The binder covers a surface of strands and loops on bacterial large ribosomal subunit protein uL24, where nonpolar side chains lie among polar and charged ones. The binder is a nanobody, and both chains are numbered sequentially, without an antibody numbering scheme. All structures and binding effects here come from computation, not measurement.

Target sequence: MKIKTGDKVKVLSGREEVKGKVGKVIQVMHNKKSKKDYVVVEGVNMRKKHIRAGRGQAGQIVELPAPIHISNVMLIDPKTNKPTRVSYTQEGGEKKRIAKKSGEFLD

Starting binder: QLQLVESGGGLVQAGGSLRLSCTASGSSLFMGWFRQGPGKEREFVAYIRTYDGRTYYADSVKGRFTISRDNAKNTLYLQMNSLKSEDTAVYYCAALPTFFSEEYVWGKGTRVTVSS

Predicted complex (target, then binder):
């Protein structure tokens, strides 16, 4: 599943407070050690995180949208406003994303 | 990786205004300003969440300082009005690149001196 920043997604699974929520992807992240891909969705999965100001300095607690594993979200087709799988087509020698059910371009 | 470059510091008389800038080389979840006065520890001034624009201020600067961001230029601003001698400090730009980041990425700082 290929999700990009700016896509609208629905959370398919996870804790009850996040399951079913819809939002815009603000970051896409790859963890090289675990080989897992994550997305950060605006307003979804909000967590308090302690951030250090520096060694030995008092930090700050901030509220941020925590990452969600990419397998737990599904792209919302911007044309139909319904969840869709993503497929790919070649156009002008470049790989383009399309919404599988509607055939609409996502790029 | 992420680089932060501050500018706009200088000498200003009490009651005056000054605008600080910080240009970032990449994306982040939020950006903010901290300051360190002579003989003091670094303290929080203000931050902005880059994705929704929500702002937060230290009590000591509320109503006098305004944080803002130009998304097109990837630049953070701090408008400082009604400056007091207590505002004299080195001002540091800070950013949190990702949720997995455990510490802020810091700029080198820009000095602000408020004279009486």
């Amino acid at each position: 599943m290929k999700i990009k920043t700016g896509d609208k997604v629905k959370v398919l699974s996870g804790r009850e407070e996040v399951k079913g929520k819809v939002g815009k992807v603000i970051q896409v992240m790859h963890n090289k050690k675990s080989k897992k891909d994550y997305v950060v969705v605006e307003g979804v999965n909000m967590r308090k995180k302690h951030i250090r100001a520096g060694r030995g300095q008092a930090g700050q607690i901030v509220e941020l949208p925590a990452p969600i594993h990419i397998s737990n979200v599904m792209l919302i087709d911007p044309k139909t406003n319904k969840p869709t799988r993503v497929s790919y087509t070649q156009e002008g020698g470049e790989k383009k994303r399309i919404a599988k059910k509607s055939g609409e371009f996502l790029d | 990786q992420l680089q932060l470059v501050e500018s706009g510091g200088g000498l200003v008389q009490a009651g005056g205004s000054l605008r600080l800038s910080c240009t970032a080389s990449g994306s982040s979840l939020f950006m903010g300003w901290f300051r360190q006065g002579p003989g003091k520890e670094r303290e929080f001034v203000a931050y902005i969440r880059t994705y929704d624009g929500r702002t937060y201020y230290a009590d000591s600067v509320k109503g006098r300082f305004t944080i803002s961001r130009d998304n097109a230029k990837n630049t953070l601003y701090l408008q400082m009005n009604s400056l007091k001698s207590e505002d004299t400090a080195v001002y540091y730009c800070a950013a949190l690149p990702t949720f997995f980041s455990e510490e802020y990425v810091w700029g080198k700082g820009t000095r602000v001196t408020v004279s009486s």

Each candidate is made from, and compared with, the parent sequence, meaning the best design so far. Its edits carry forward only if predicted binding improves.

## Candidate 1

Does Arg49Ser make the binder stick better to the target?

Prediction: No, binding stays roughly where it was. Binder Arg49 hydrogen-bonds to the backbone of target Glu63, whereas the short serine makes no lasting contact. That bond appears dispensable.

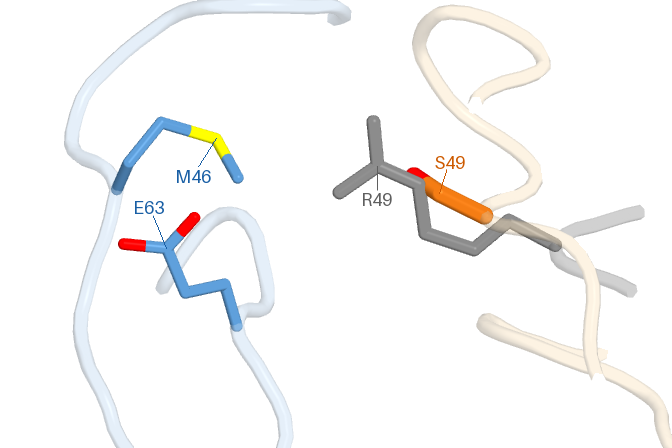
Arg49Ser beside target Met46 and Glu63, with the old side chain gray, the new one orange and target residues blue. Throughout, dashed lines are the polar contacts of just the one model drawn; the discussion ignores those that don't recur across predictions.

## Candidate 2

Do Arg49Leu and Glu103Lys disrupt the binder's association with the target?

Prediction: No, association is essentially unaffected. The binder gives up its hydrogen bond to target Glu63 and its salt bridge to target Arg52, while its Tyr104 gains packing against that arginine. Even a charge reversal is tolerated in this pair.

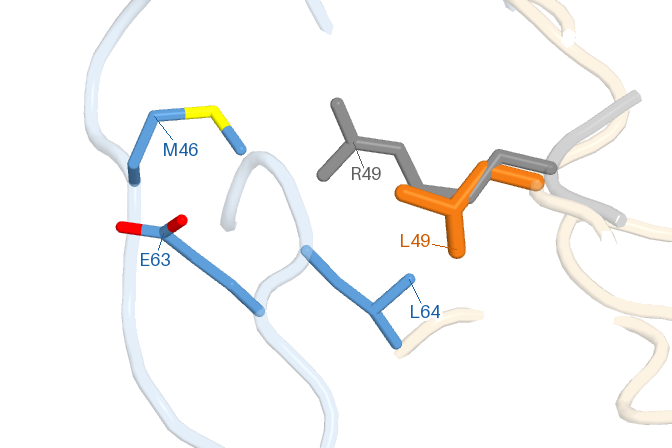
Arg49Leu beside target Met46, Glu63 and Leu64.

## Candidate 3

Relative to the parent sequence, is the candidate with Phe30Lys and Phe99Met a tighter or a looser binder?

Prediction: Looser. In the parent sequence, Phe30 rests on target Val62, and Phe99 on target Arg47, Lys49, Leu64, Ala66 and Pro67. The edited binder cannot be placed reliably, so its contacts are unknown. Lost aromatic packing is a plausible cause, but neither edit can be singled out.

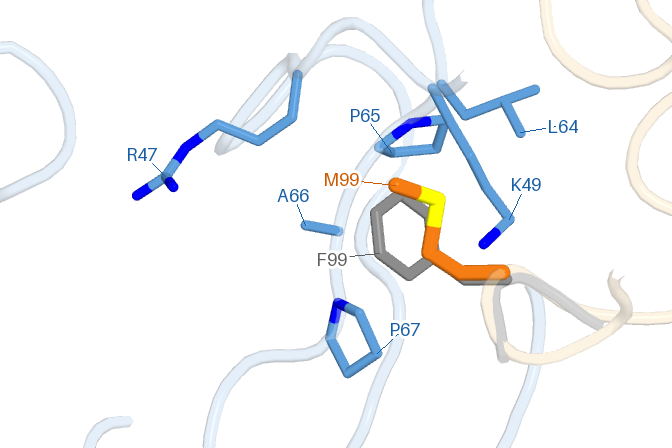
Phe99Met among target Arg47, Lys49 and Leu64 through Pro67.

## Candidate 4

Could Asp52Asn give the binder a tighter hold on the target?

Prediction: No, the hold stays similar. Both side chains only graze target Glu42, so removing the negative charge probably relieves little repulsion. Elsewhere, binder Phe44 and Tyr47 lose contact with target Gln60 and Val62, respectively.

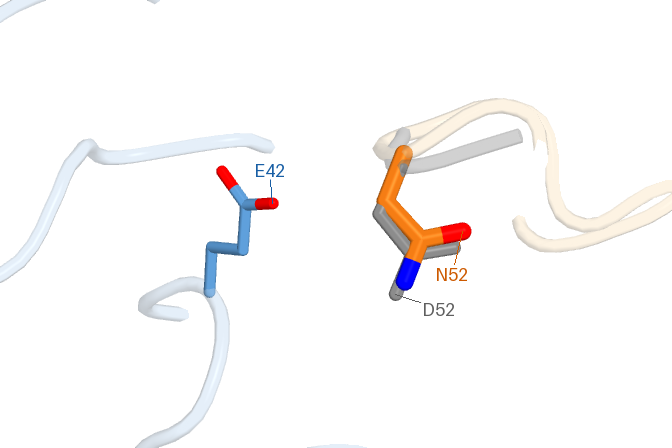
Asp52Asn beside target Glu42.

## Candidate 5

True or false: compared with the parent sequence, Phe99Tyr with Phe100Arg changes binding very little?

Prediction: True. Binder Tyr99 keeps the backbone hydrogen bond to target Lys49 and much of the ring packing. Binder Arg100 still meets target Met29 but loses Tyr38 and Pro67. New contacts, including a hydrogen bond from binder Glu41 to target Gln57, may compensate.

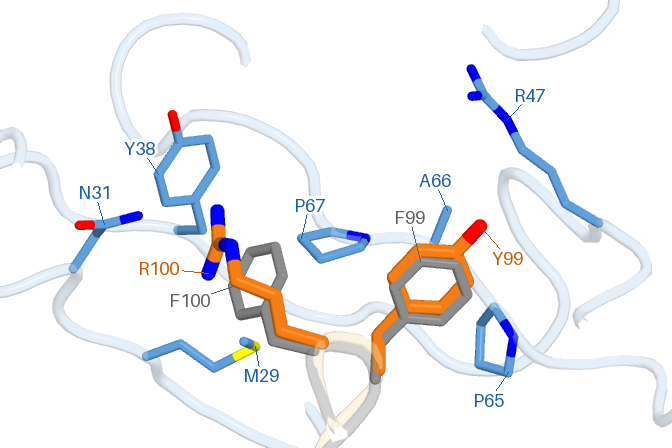
Phe99Tyr and Phe100Arg among target residues including Met29, Tyr38 and Pro67.

## Candidate 6

Do Phe99Ile and Tyr104Met make the binder stick better?

Prediction: No, binding stays about level. Binder Ile99 keeps target Leu64, Ala66 and Pro67 but loses Arg47 and Lys49. Binder Met104 keeps target Ile51 but loses Ala53. The remaining nonpolar contacts seem sufficient here.

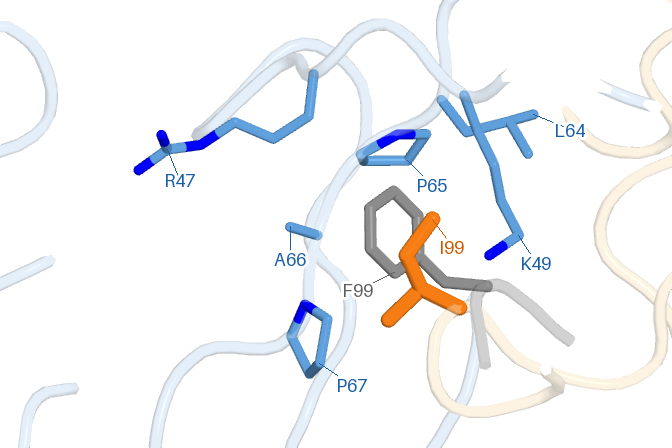
Phe99Ile among target Arg47, Lys49 and Leu64 through Pro67.

## Candidate 7

Does Glu102Gly disrupt association with the target?

Prediction: No, association is much the same. Binder residue 102 bonds to target Arg52 backbone to backbone, which glycine can also do. Binder Ser101 loses its backbone hydrogen bond to target Lys49 at no evident cost.

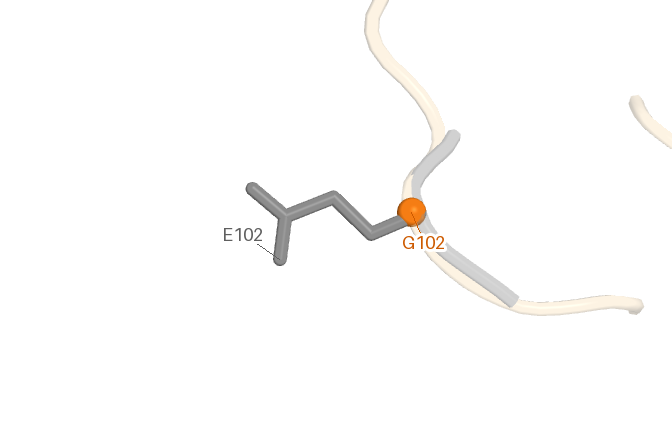
Glu102Gly, with no target residue near enough to draw.

## Candidate 8

Is the Tyr104Leu candidate a tighter or a looser binder than the parent sequence?

Prediction: Tighter. The tyrosine touches target Ile51 and Ala53, whereas leucine keeps only Ile51, and binder Arg49 gains contact with target Leu64. A compact, branched nonpolar side chain may fit better here. The contacts alone do not explain the gain, since methionine meets the same isoleucine in candidate 6. Tyr104Leu enters the parent sequence.

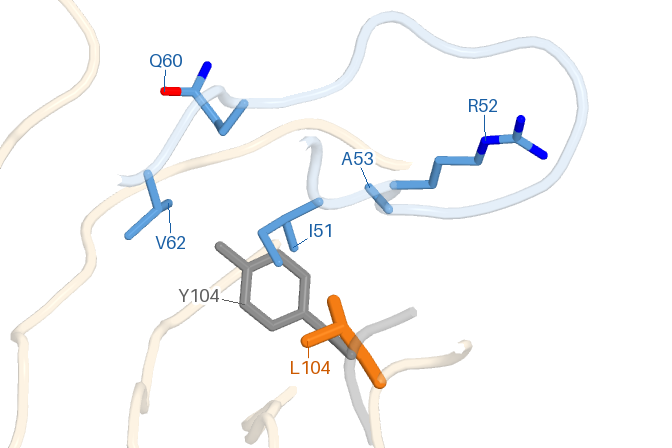
Tyr104Leu near target Ile51, Arg52, Ala53, Gln60 and Val62.

## Candidate 9

Could Leu96Trp and Phe99Tyr give the binder a tighter hold?

Prediction: No, the hold stays similar. Binder Leu96 touches target Lys49, and the larger tryptophan also reaches target Ile51, while binder Tyr99 keeps most of the old ring's contacts. Binder Arg49 trades its hydrogen bond with target Glu63 for a salt bridge. These shifts bring no net advantage.

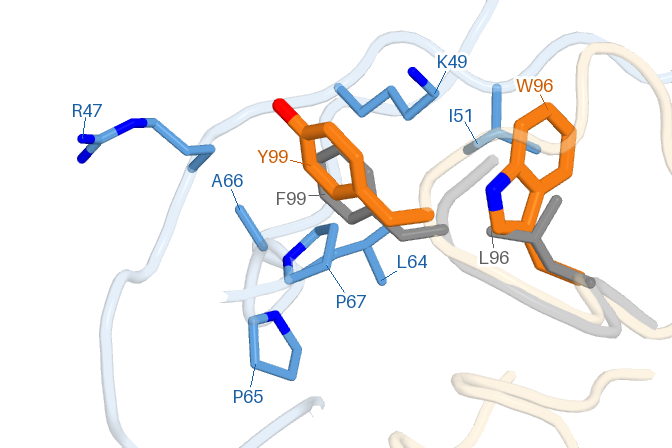
Leu96Trp and Phe99Tyr among target residues including Lys49, Ile51 and Leu64.

## Candidate 10

True or false: Tyr51Phe with Phe100Pro changes binding very little?

Prediction: True. Binder Phe51 retains target Ile26, Glu42 and Pro65 and adds Leu64, suggesting the hydroxyl is unnecessary. Binder Pro100 loses target Tyr38 and Pro67 and only brushes Met29. Binder Thr98 and Phe99 pick up contacts with target Gln27, perhaps offsetting the losses.

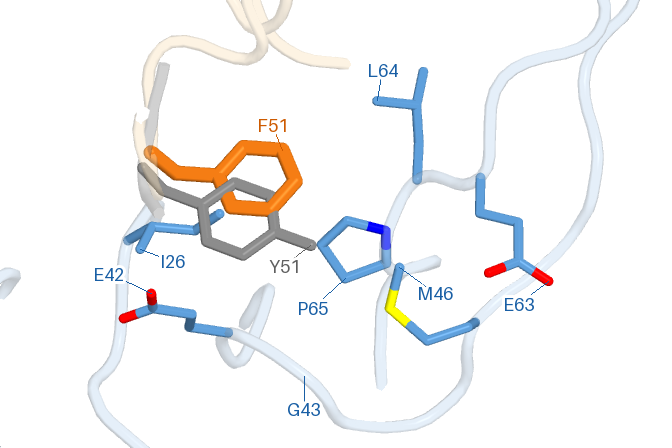
Tyr51Phe among target residues including Ile26, Glu42, Leu64 and Pro65.

## Candidate 11

Do Phe30Leu and Tyr56Thr make the binder stick better to the target?

Prediction: Yes, they improve binding. Binder Leu30 lies against target Ile51 and Val62, as the phenylalanine does, and binder residue 56 hardly reaches target Gln60 in either form. Leucine may nestle better between those branched side chains, but the unchanged contacts reveal neither the cause nor the responsible edit. Both edits carry forward.

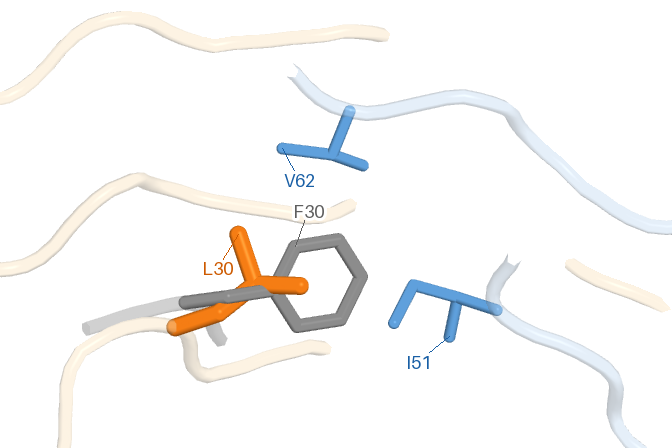
Phe30Leu beside target Ile51 and Val62.

## Candidate 12

Does Pro97Asn disrupt the binder's association with the target?

Prediction: No, association is essentially unaffected. The backbone hydrogen bond between binder residue 97 and target Gln27 persists, so it apparently does not need proline's rigid ring.

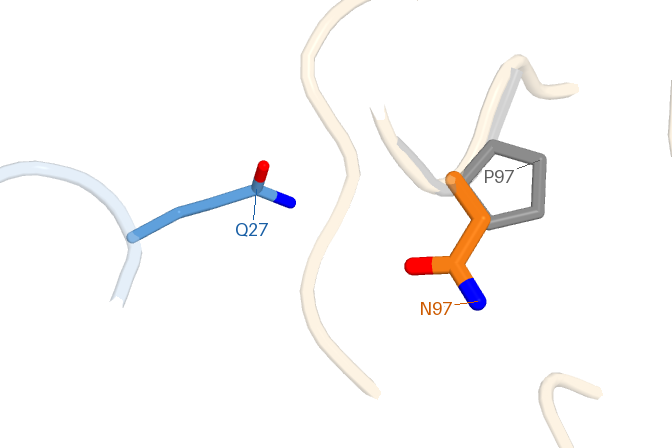
Pro97Asn beside target Gln27.

## Candidate 13

Relative to the parent sequence, does the Leu29His candidate bind more tightly or more loosely?

Prediction: Far more loosely. Binder Leu29 sits against target Ile26 and Gln27. Histidine hydrogen-bonds to target Gln27 and touches Val40, but leaves Ile26. Binder Leu30 also loses target Ile51, and binder Pro97 loses its bond to target Gln27. The polar ring probably unsettles a snug nonpolar fit, at a cost its new hydrogen bond cannot repay.

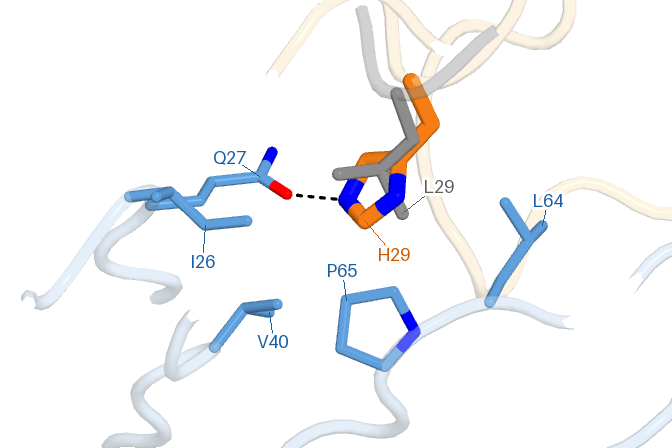
Leu29His among target Ile26, Gln27, Val40, Leu64 and Pro65.

## Candidate 14

Could Thr98Ala and Phe99Ile give the binder a tighter hold?

Prediction: No, a looser hold. Binder Ala98 still touches target Met29, and binder Ile99 loses only target Arg47. Shrinking two adjacent side chains may thin the packing. Phe99Ile is tolerated in candidate 6, but its companion edit and parent sequence differ there, so Thr98Ala cannot be blamed alone.

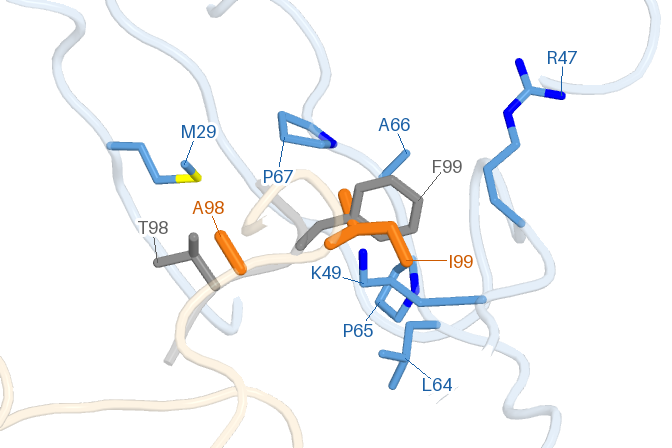
Thr98Ala and Phe99Ile among target residues including Met29, Arg47 and Leu64.

## Candidate 15

True or false: compared with the parent sequence, Tyr47Phe with Phe99Tyr changes binding very little?

Prediction: False; binding improves. Binder Tyr47 touches target Val62, while phenylalanine also reaches target Ile51 and Gln60. Binder Tyr99 exchanges target Arg47 for Pro65, and binder Ser101 loses its bond to target Lys49. Earlier pairs containing Phe99Tyr are neutral, which points tentatively to Tyr47Phe. Both edits join the parent sequence.

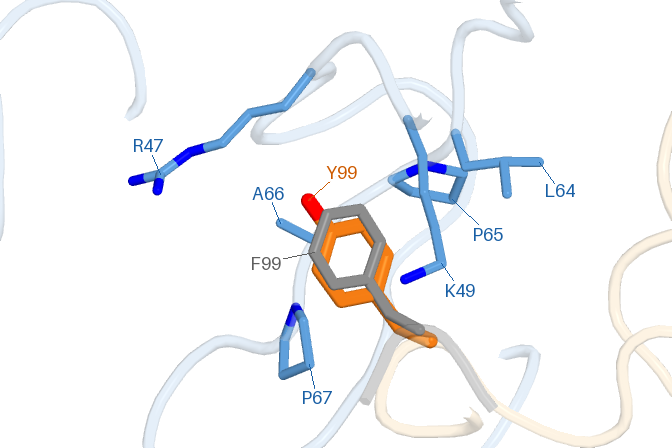
Phe99Tyr among target Arg47, Lys49 and Leu64 through Pro67.

## Candidate 16

Does Phe47Tyr make the binder stick better?

Prediction: No, it makes binding worse. With the hydroxyl restored, the ring keeps target Gln60 and Val62 but loses Ile51. This reversal isolates binder position 47, where the largely nonpolar surroundings seem to prefer a ring without a polar tip.

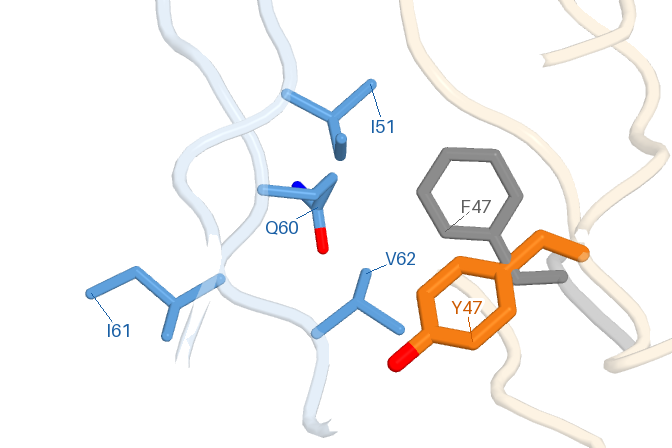
Phe47Tyr near target Ile51, Gln60, Ile61 and Val62.

## Candidate 17

Do Phe100Val and Leu104Asp disrupt association with the target?

Prediction: Yes, association is disrupted. Binder Val100 touches target Gln27 and Met29 but loses Tyr38 and Pro67, and binder Asp104 comes away from target Ile51. Other replacements of binder Phe100 are tolerated in pairs, so putting a charge beside that isoleucine is the likelier cause, although neither edit is tested alone.

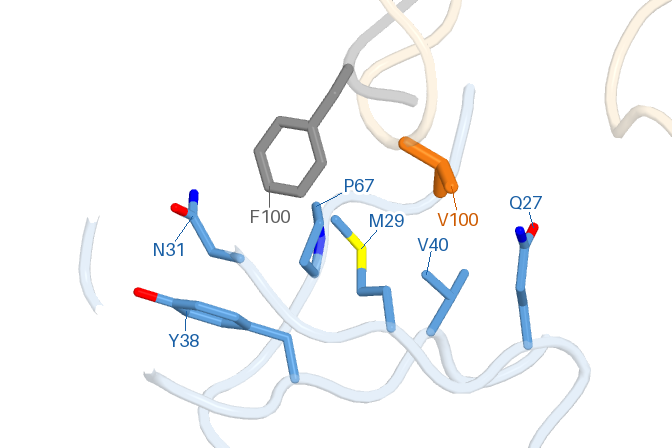
Phe100Val among target residues including Gln27, Met29, Tyr38 and Pro67.

## Candidate 18

Is the Tyr99Phe candidate a tighter or a looser binder than the parent sequence?

Prediction: Neither; modelled affinity is about equal. Phenylalanine trades target Pro65 for Arg47, and binder Ser101 regains its backbone bond to target Lys49. Either ring seems to serve, which supports Tyr47Phe as the source of the gain in candidate 15. The parent sequence keeps Tyr99.

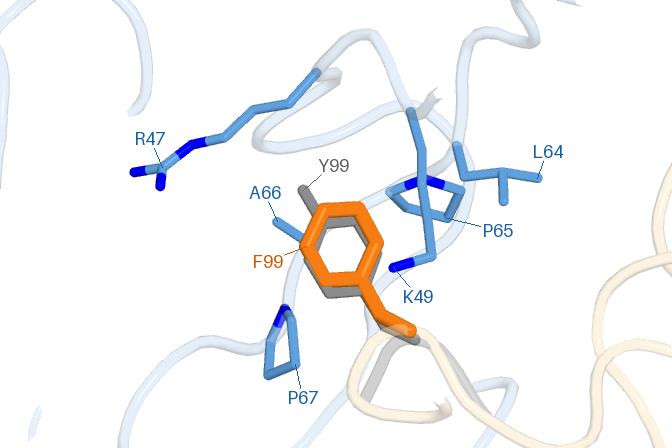
Tyr99Phe among target Arg47, Lys49 and Leu64 through Pro67.

## Candidate 19

Could Ser27Asp and Ser101Asp give the binder a tighter hold?

Prediction: No, the hold stays similar. Binder residue 27 loses a glancing contact with target Gln27. Binder Asp101 gains a backbone hydrogen bond to target Lys49 but forms no salt bridge, so neither added charge appears to find a partner.

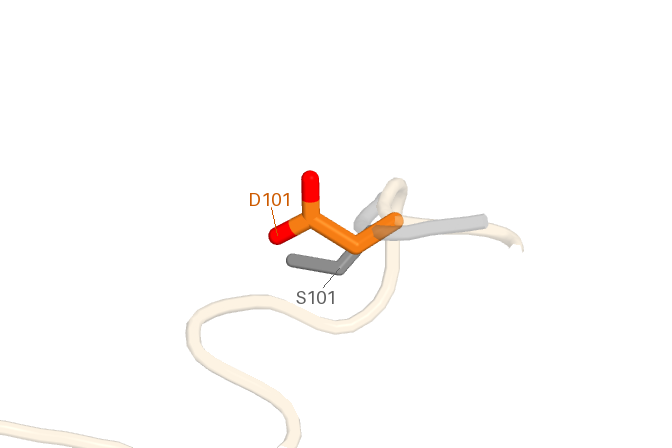
Ser101Asp, with no target residue near enough to draw.

## The resulting design

The best design overall is candidate 15, which carries Phe30Leu, Tyr47Phe, Tyr56Thr, Phe99Tyr and Tyr104Leu. It is predicted to bind far better than the starting binder, with moderate confidence in the modelled interface.

Final binder: QLQLVESGGGLVQAGGSLRLSCTASGSSLLMGWFRQGPGKEREFVAFIRTYDGRTTYADSVKGRFTISRDNAKNTLYLQMNSLKSEDTAVYYCAALPTYFSEELVWGKGTRVTVSS

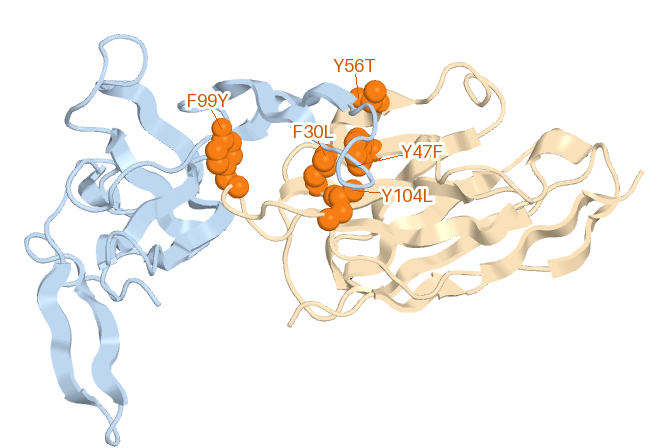
The final complex, with the target pale blue, the binder pale orange and side chains that differ from the start as orange spheres.

## What does this target want from a binder?

The predictions favor nonpolar side chains around target Ile51 and Val62, supplied by binder Leu30, Phe47 and Leu104. Single edits support the last two, while Leu30 is tested only together with Thr56. They also favor leucine at binder position 29, against target Ile26 and Gln27, and either phenylalanine or tyrosine at binder position 99, spanning target Lys49, Leu64, Ala66 and Pro67.

They disfavor histidine at binder position 29 most strongly, and also a ring hydroxyl at 47. Paired edits suggest avoiding charges at binder positions 30 and 104, and avoiding smaller side chains at 98 and 99 together. The edits tried at binder positions 27, 49, 52, 97 and 101 to 103 make little difference, so predicted binding seems to depend more on well-fitted nonpolar packing than on individual hydrogen bonds or salt bridges.